# A nanobody against desulfoferrodoxin

The target, desulfoferrodoxin: MEEKVIFYRCELCGNIVEMVKDGGGQLVCCGKPMVKLEPNTVDAAQEKHVPVYEKNGDVISVQVGSVEHPMLDEHHIEWIAVETPDSIQRHVLKPGEHPRADFHVDSDEFVIFEYCNLHGLWKAHSK

The starting nanobody: QVQLQESGGGLVQPGGSLRLSCAASGDIFNKLLFGWYRQAPGHQRELVAVKLSEDRSKYTESVKGRFTISRDNARKMVYLQMNSLKPEDTAVYYCNAFIKIAIVPDPEDYQYWGQGTQVTVSS

A model of the two together, with the target as the first chain:
Amino acid sequence: MEEKVIFYRCELCGNIVEMVKDGGGQLVCCGKPMVKLEPNTVDAAQEKHVPVYEKNGDVISVQVGSVEHPMLDEHHIEWIAVETPDSIQRHVLKPGEHPRADFHVDSDEFVIFEYCNLHGLWKAHSK
Amino acid sequence: QVQLQESGGGLVQPGGSLRLSCAASGDIFNKLLFGWYRQAPGHQRELVAVKLSEDRSKYTESVKGRFTISRDNARKMVYLQMNSLKPEDTAVYYCNAFIKIAIVPDPEDYQYWGQGTQVTVSS
């Protein structure tokens, strides 16, 4: 499955938006074009950022990553999202929590996203 | 339509202070955010400060702790207090106003610039 969801970020204020439907035009925030987030493009530890999962029945248990990512106030995973062909789910995380979430997923095809406040957007595809 | 008019620039000795003012006209002041940019000869225009919310401002590293941006909604004024001025602060300073977030045909149509005010810090 190729992902369809698109995220943009403001370099000045840090706003993140998801483009649900693209009707054209230029998305701007704080007087500047917002930057499209490209998953897996930041030069940072892949073992701490690429999400991993286990599937047990209809539930996937996601962790960021194969080596657990820090969850400090200044450096943490803000959310995990799962996109299927028909849906997207997002779980918000706070500093001090483990970088994990469970999702109910009826599809064998999905893409897992996570956003690190310092190192950007990362993804993994279902196997 | 918004018009911006800067004032308060001038010649100052190193270590001195200036307060720049930006008077904004127009009926959408409360829908805008404001910042200050500067441009020295031979350089690109660079961000100095932006007022993102009542409690949040962002500054370029070289001015942190020395410059303070503020905003007076009742008077439709934006200020830049510049302390401990250095020769490298010499530039034309521009007031900038913009809509926080939008989808637009052309980003330049949804932001506004003043004419600039010269600040010169001579050693």

The site comprises the target's strand from Gln26 to Cys29, the loop residues Gly25, Cys30 and Gly31 flanking it, and a second loop from Glu11 to Cys13. The binder's CDR3 runs along the strand, with Lys100, Ala102 and Val104 forming backbone hydrogen bonds to target Cys30, Val28 and Gln26 respectively, while CDR2 meets the second loop. Numbering is sequential along each chain and follows no antibody scheme.

Every structure and outcome here is a model's prediction, not an experimental result. Each variant is made from, and compared with, the incumbent, meaning the best design so far.

## CDR2 and the contact at target Leu27

Within the binder, changing Leu52 to Gly, Arg56 to Thr and Ile103 to Val greatly decreases predicted affinity. In the incumbent, Leu52 rests against target Cys13, Arg56 hydrogen-bonds to that residue's backbone, and Ile103 lies against target Gly25 and Leu27. All three side chains shrink, and the variant has no reliable placement. Lost contact is a plausible cause, but no single substitution can be blamed.

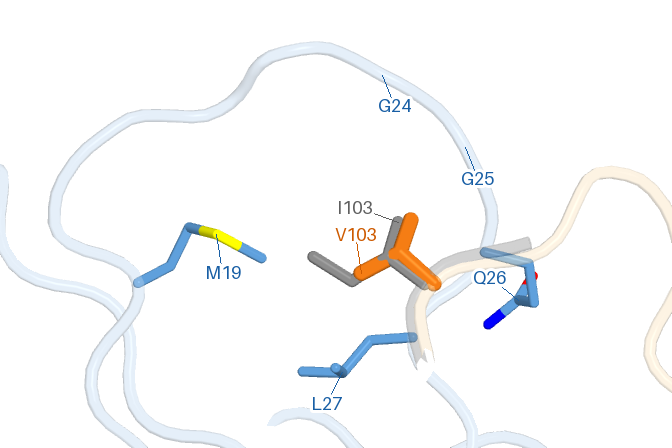
Binder Ile103 to Val near target Gly25 and Leu27, with the old side chain gray, the new one orange and target residues blue. The close-ups each come from a single predicted structure, whose polar contacts are dashed; a bond that most other predictions lack is treated as absent in the text.

For Ile103 to Ser alone, the direction of predicted binding is steeply downward. No dependable bound structure emerges. Serine is small and polar, and probably cannot replace the hydrocarbon that isoleucine lays over target Gly25 and Leu27.

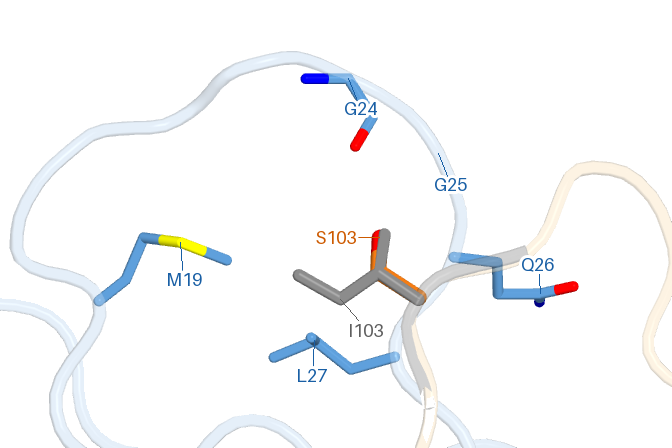
Binder Ile103 to Ser beside target Met19, Gly25 and Leu27.

## The backbone pairing

The binder with Lys58 to Ser, Lys100 to Val and Ala102 to Met is a far weaker predicted hit than the incumbent. Lys58 originally hydrogen-bonds to the backbone of target Glu11 and touches Leu12, while Lys100 lies against target Cys13 and Cys30. Shorter side chains may not reach these partners. The backbone bonds at binder positions 100 and 102 could in principle survive, but the variant's placement is too uncertain to tell.

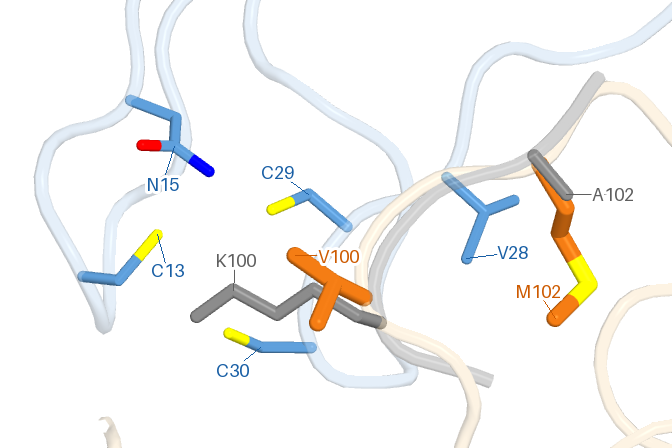
Binder Lys100 to Val and Ala102 to Met, with target Cys13, Val28 and Cys30.

Ala102 to Glu may render the binder less potent, according to the prediction. The backbone hydrogen bond to target Val28 persists, so the contacts do not explain the loss. A charge may be unwelcome beside the nonpolar valine. The starting design remains the incumbent.

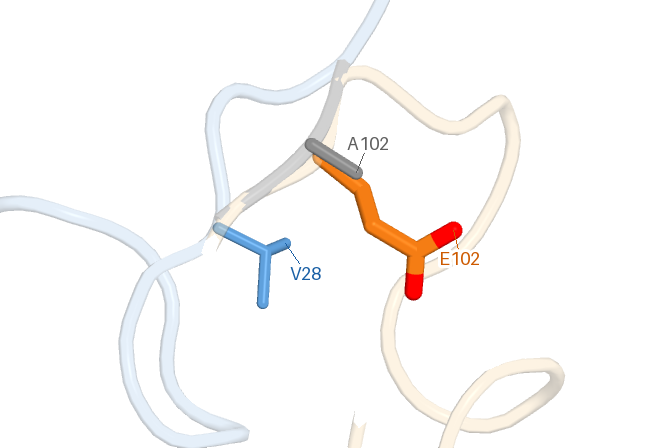
Binder Ala102 to Glu opposite target Val28.

## Around target Gly31

Predicted affinity following Phe98 to Tyr, Ile99 to Gln and Pro107 to Gly turns out higher, and this variant becomes the incumbent. Tyr98 keeps an aromatic ring against target Cys30 and Gly31, which Gln99, like the isoleucine before it, only grazes. Gly107 gives up the proline's contacts with target Gln26 and Val28.

Elsewhere, binder Tyr110 settles onto target Val28 and Gly31, and binder Leu52 gains target Leu12. Binder Arg56 and Lys58 lose their hydrogen bonds, and Lys58 also leaves Leu12. A flexible glycine may let CDR3 bring Tyr110 into place, although the three effects cannot be separated.

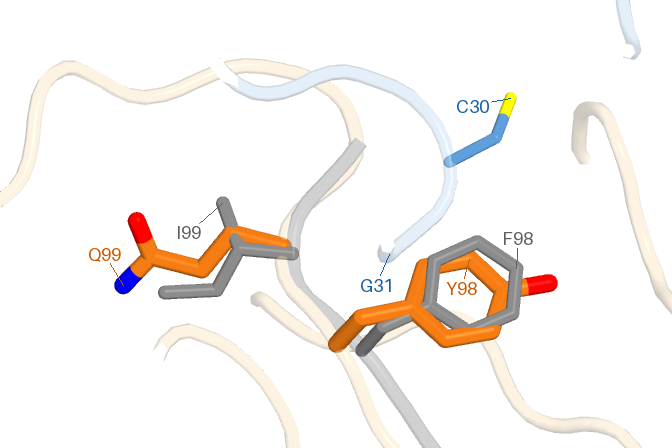
Binder Phe98 to Tyr and Ile99 to Gln beside target Cys30 and Gly31.

Within the binder, the Tyr110 to Met substitution sharply decreases computed affinity. The tyrosine spans target Val28, Gly31 and Pro33, and with methionine no convincing complex is found. Flat rings sit well against glycine and proline, and a flexible chain is probably a poor substitute despite being hydrophobic.

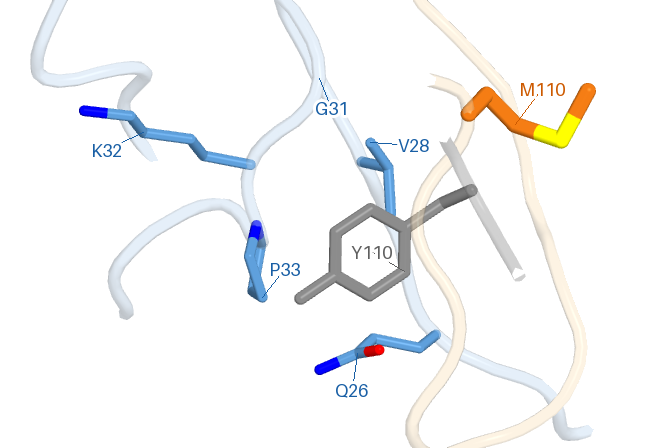
Binder Tyr110 to Met among target Val28, Gly31 and Pro33.

## The flanks of the target strand

For Ile103 to His, predicted binding moves far downward. The isoleucine's fit against target Gly25 and Leu27 gives way to an unresolved arrangement. Histidine has much more bulk than serine yet also fares badly, which suggests that this patch needs aliphatic character as well as volume.

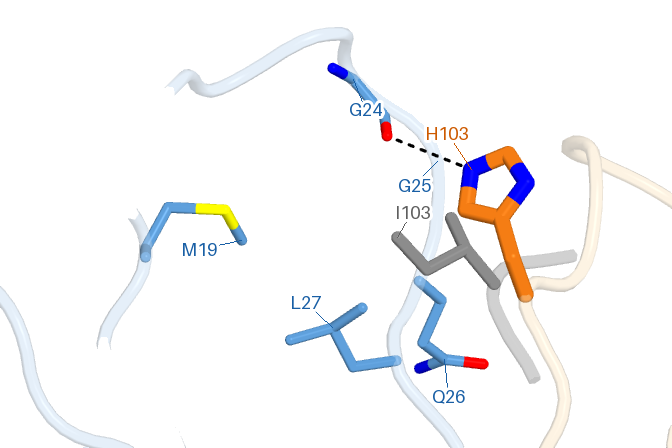
Binder Ile103 to His near target Gly25, Gln26 and Leu27.

The binder with Leu52 to Asp, Ile103 to Leu and Tyr110 to Phe is modelled as a weaker hit than the incumbent. Leu103 retains target Gly25 and Leu27 and adds Gln26, Phe110 keeps the tyrosine's partners, and binder Ile101 gains target Cys29. Asp52, however, holds no lasting contact where leucine covers target Leu12 and Cys13. Trading that nonpolar contact for a charge is the most visible liability, though the other substitutions may contribute.

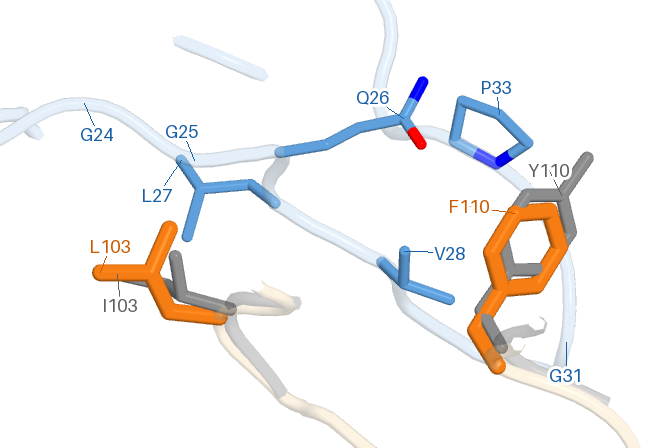
Binder Tyr110 to Phe and Ile103 to Leu, with target Gly25, Leu27, Val28, Gly31 and Pro33.

Tyr98 to Leu is expected to render the binder far less potent. The ring that lies on target Cys30 and Gly31 is gone, and the binder can no longer be positioned with confidence. Glycine exposes a flat stretch of backbone, which a branched leucine probably covers less well.

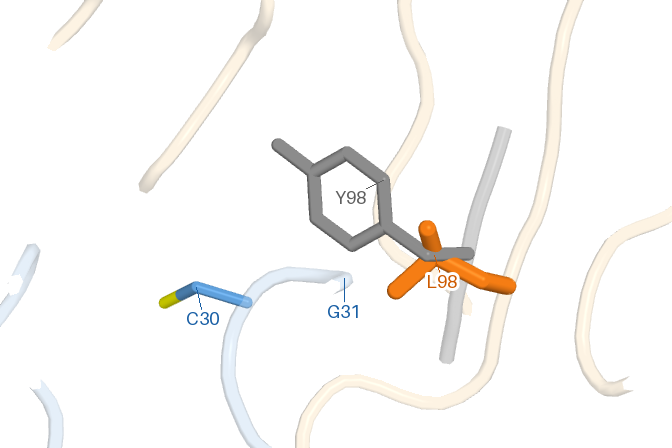
Binder Tyr98 to Leu at target Cys30 and Gly31.

Computed affinity following Leu52 to Tyr, Ala102 to Trp and Val104 to Tyr turns out much lower. In the incumbent, Leu52 meets target Leu12 and Cys13, and the other two pair with the backbone of target Val28 and Gln26. Three added rings may crowd the interface, but without a trustworthy structure no clash can be located.

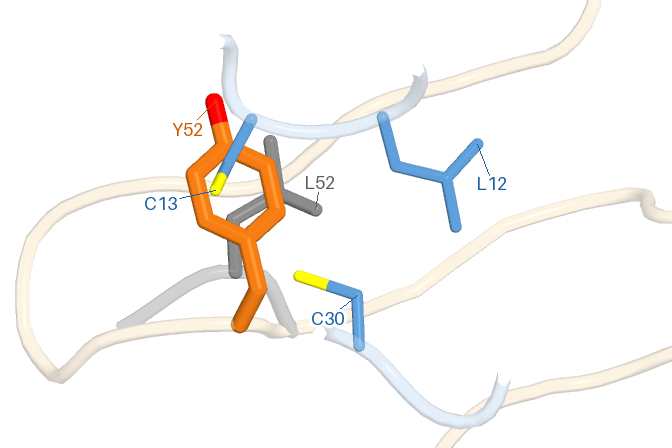
Binder Leu52 to Tyr near target Leu12, Cys13 and Cys30.

Within the binder, changing Tyr98 to Glu, Asp106 to His and Tyr110 to Phe greatly decreases predicted affinity. No clear binding mode remains. Asp106 only brushes target Gly25 and Gln26, and phenylalanine preserves the contacts of position 110 in an earlier variant. Suspicion therefore falls on replacing the ring over target Cys30 and Gly31 with a carboxylate, although that change is not isolated.

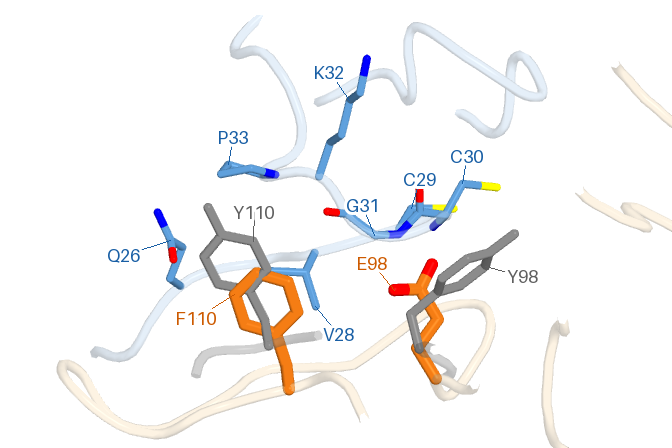
Binder Tyr110 to Phe and Tyr98 to Glu, with target Val28, Cys30, Gly31 and Pro33.

## Along target Gln26 to Gly31

For Val104 to Tyr alone, the direction of predicted binding is upward, and the substitution is carried into a new incumbent. The valine's only steady contact at this stage is its backbone bond to target Gln26. Tyrosine keeps that bond and also leans on target Val28, plausibly burying more nonpolar surface. Binder Leu52, Lys58 and Ile101 gain contact with target Cys30, Leu12 and Cys29 respectively. The earlier loss involving Tyr104 thus appears to depend on its companion substitutions.

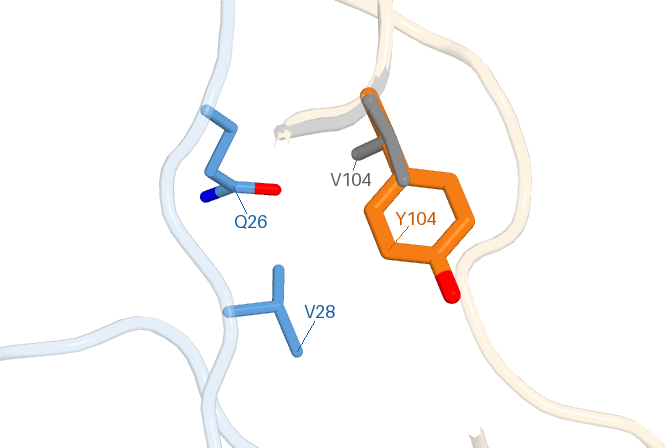
Binder Val104 to Tyr beside target Gln26 and Val28.

The binder with Lys100 to Ile, Ala102 to Phe and Ile103 to Ser is a much weaker predicted hit than the incumbent. It yields no credible complex, so the fate of the backbone bonds to target Cys30 and Val28 is unknown. Ser103 removes the hydrocarbon over target Gly25 and Leu27, and its effect in the starting design suggests that it could suffice for the loss.

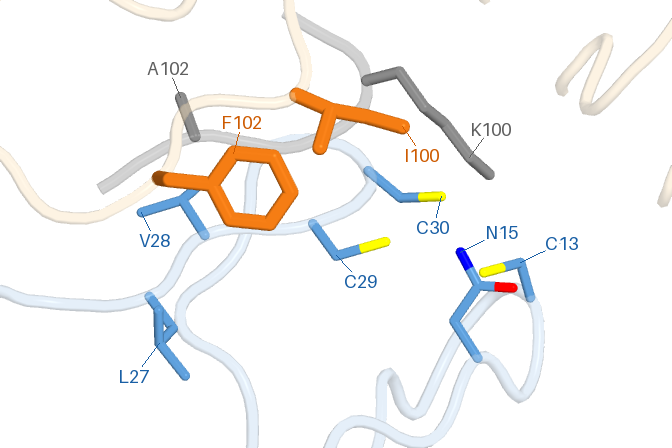
Binder Lys100 to Ile and Ala102 to Phe near target Cys13, Val28 and Cys30.

Tyr98 to His may render the binder less potent, as modelled. Histidine still covers target Cys30 and Gly31, and binder Lys58 regains its bond to the backbone of target Glu11, so the contacts alone do not account for the decline. A smaller, more polar ring may preserve the geometry while packing less favorably.

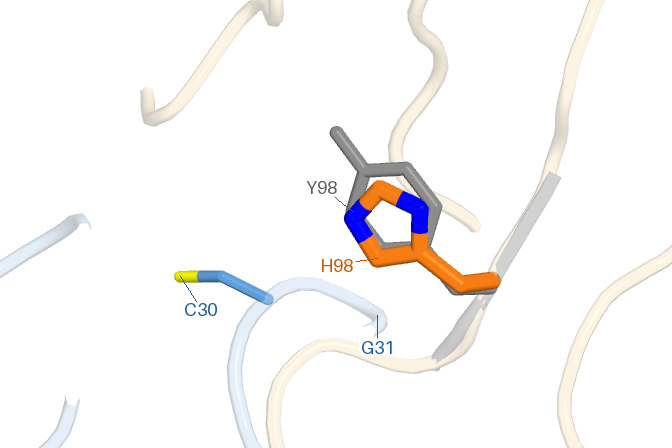
Binder Tyr98 to His at target Cys30 and Gly31.

Predicted affinity following Ala102 to Asn, Ile103 to Trp and Gln111 to Asn turns out far lower. In the incumbent, Ala102 pairs with target Val28, Ile103 covers target Gly25 and Leu27, and Gln111 hydrogen-bonds to the backbone of target Gly31. Trp103 may be too large and Asn111 too short, but the variant has no reliable geometry in which to check either idea.

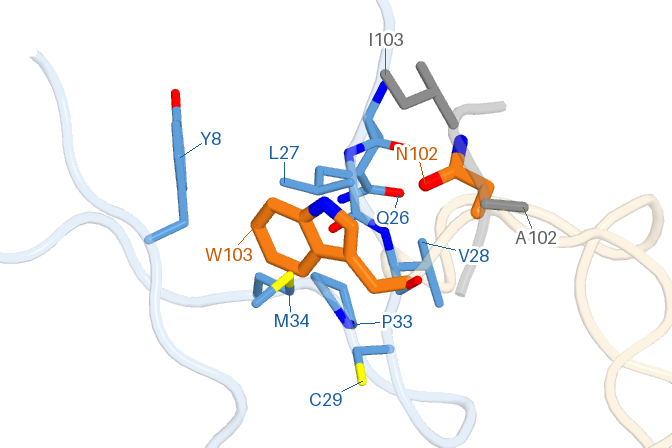
Binder Ile103 to Trp and Ala102 to Asn, laid onto the incumbent's pose, with target Tyr8, Leu27, Val28 and Met34.

## The whole interface

The best design overall: QVQLQESGGGLVQPGGSLRLSCAASGDIFNKLLFGWYRQAPGHQRELVAVKLSEDRSKYTESVKGRFTISRDNARKMVYLQMNSLKPEDTAVYYCNAYQKIAIYPDGEDYQYWGQGTQVTVSS

It carries Phe98 to Tyr, Ile99 to Gln, Val104 to Tyr and Pro107 to Gly. Its predicted binding is far better than that of the starting design, and its interface is modelled with moderate confidence.

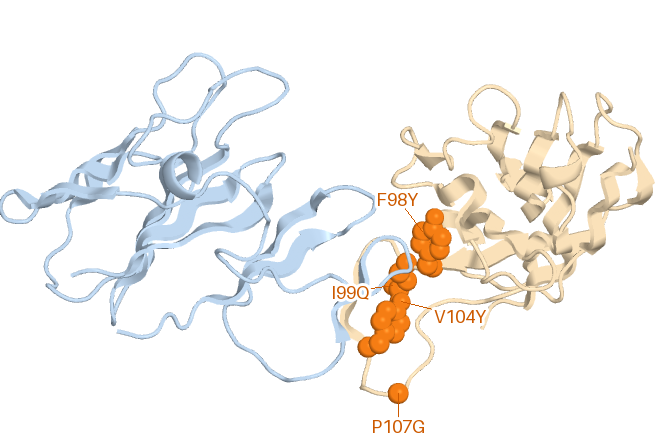
The final complex, with the target pale blue, the binder pale orange and side chains that differ from the start as orange spheres.

The predictions favor a binder whose positions 100, 102 and 104 pair with the backbone of target Cys30, Val28 and Gln26. Around that pairing they favor an aliphatic side chain at 103, preferably isoleucine, over target Gly25 and Leu27. They also favor aromatic rings: Tyr98 on target Cys30 and Gly31, Tyr104 on Val28, and Tyr110 across Gln26, Val28, Gly31 and Pro33.

In support, binder Leu52 covers target Leu12, Cys13 and Cys30, joined at Leu12 by binder Lys58 and framework Leu47. Binder Ile101 meets target Leu27 and Cys29, and binder Gln111 bonds to target Gly31.

The predictions disfavor serine or histidine at 103, leucine or histidine at 98, methionine at 110 and glutamate at 102. Replacing Leu52 or Lys100, or putting a bulky residue at 102, also looks unfavorable, though that evidence comes only from combined substitutions.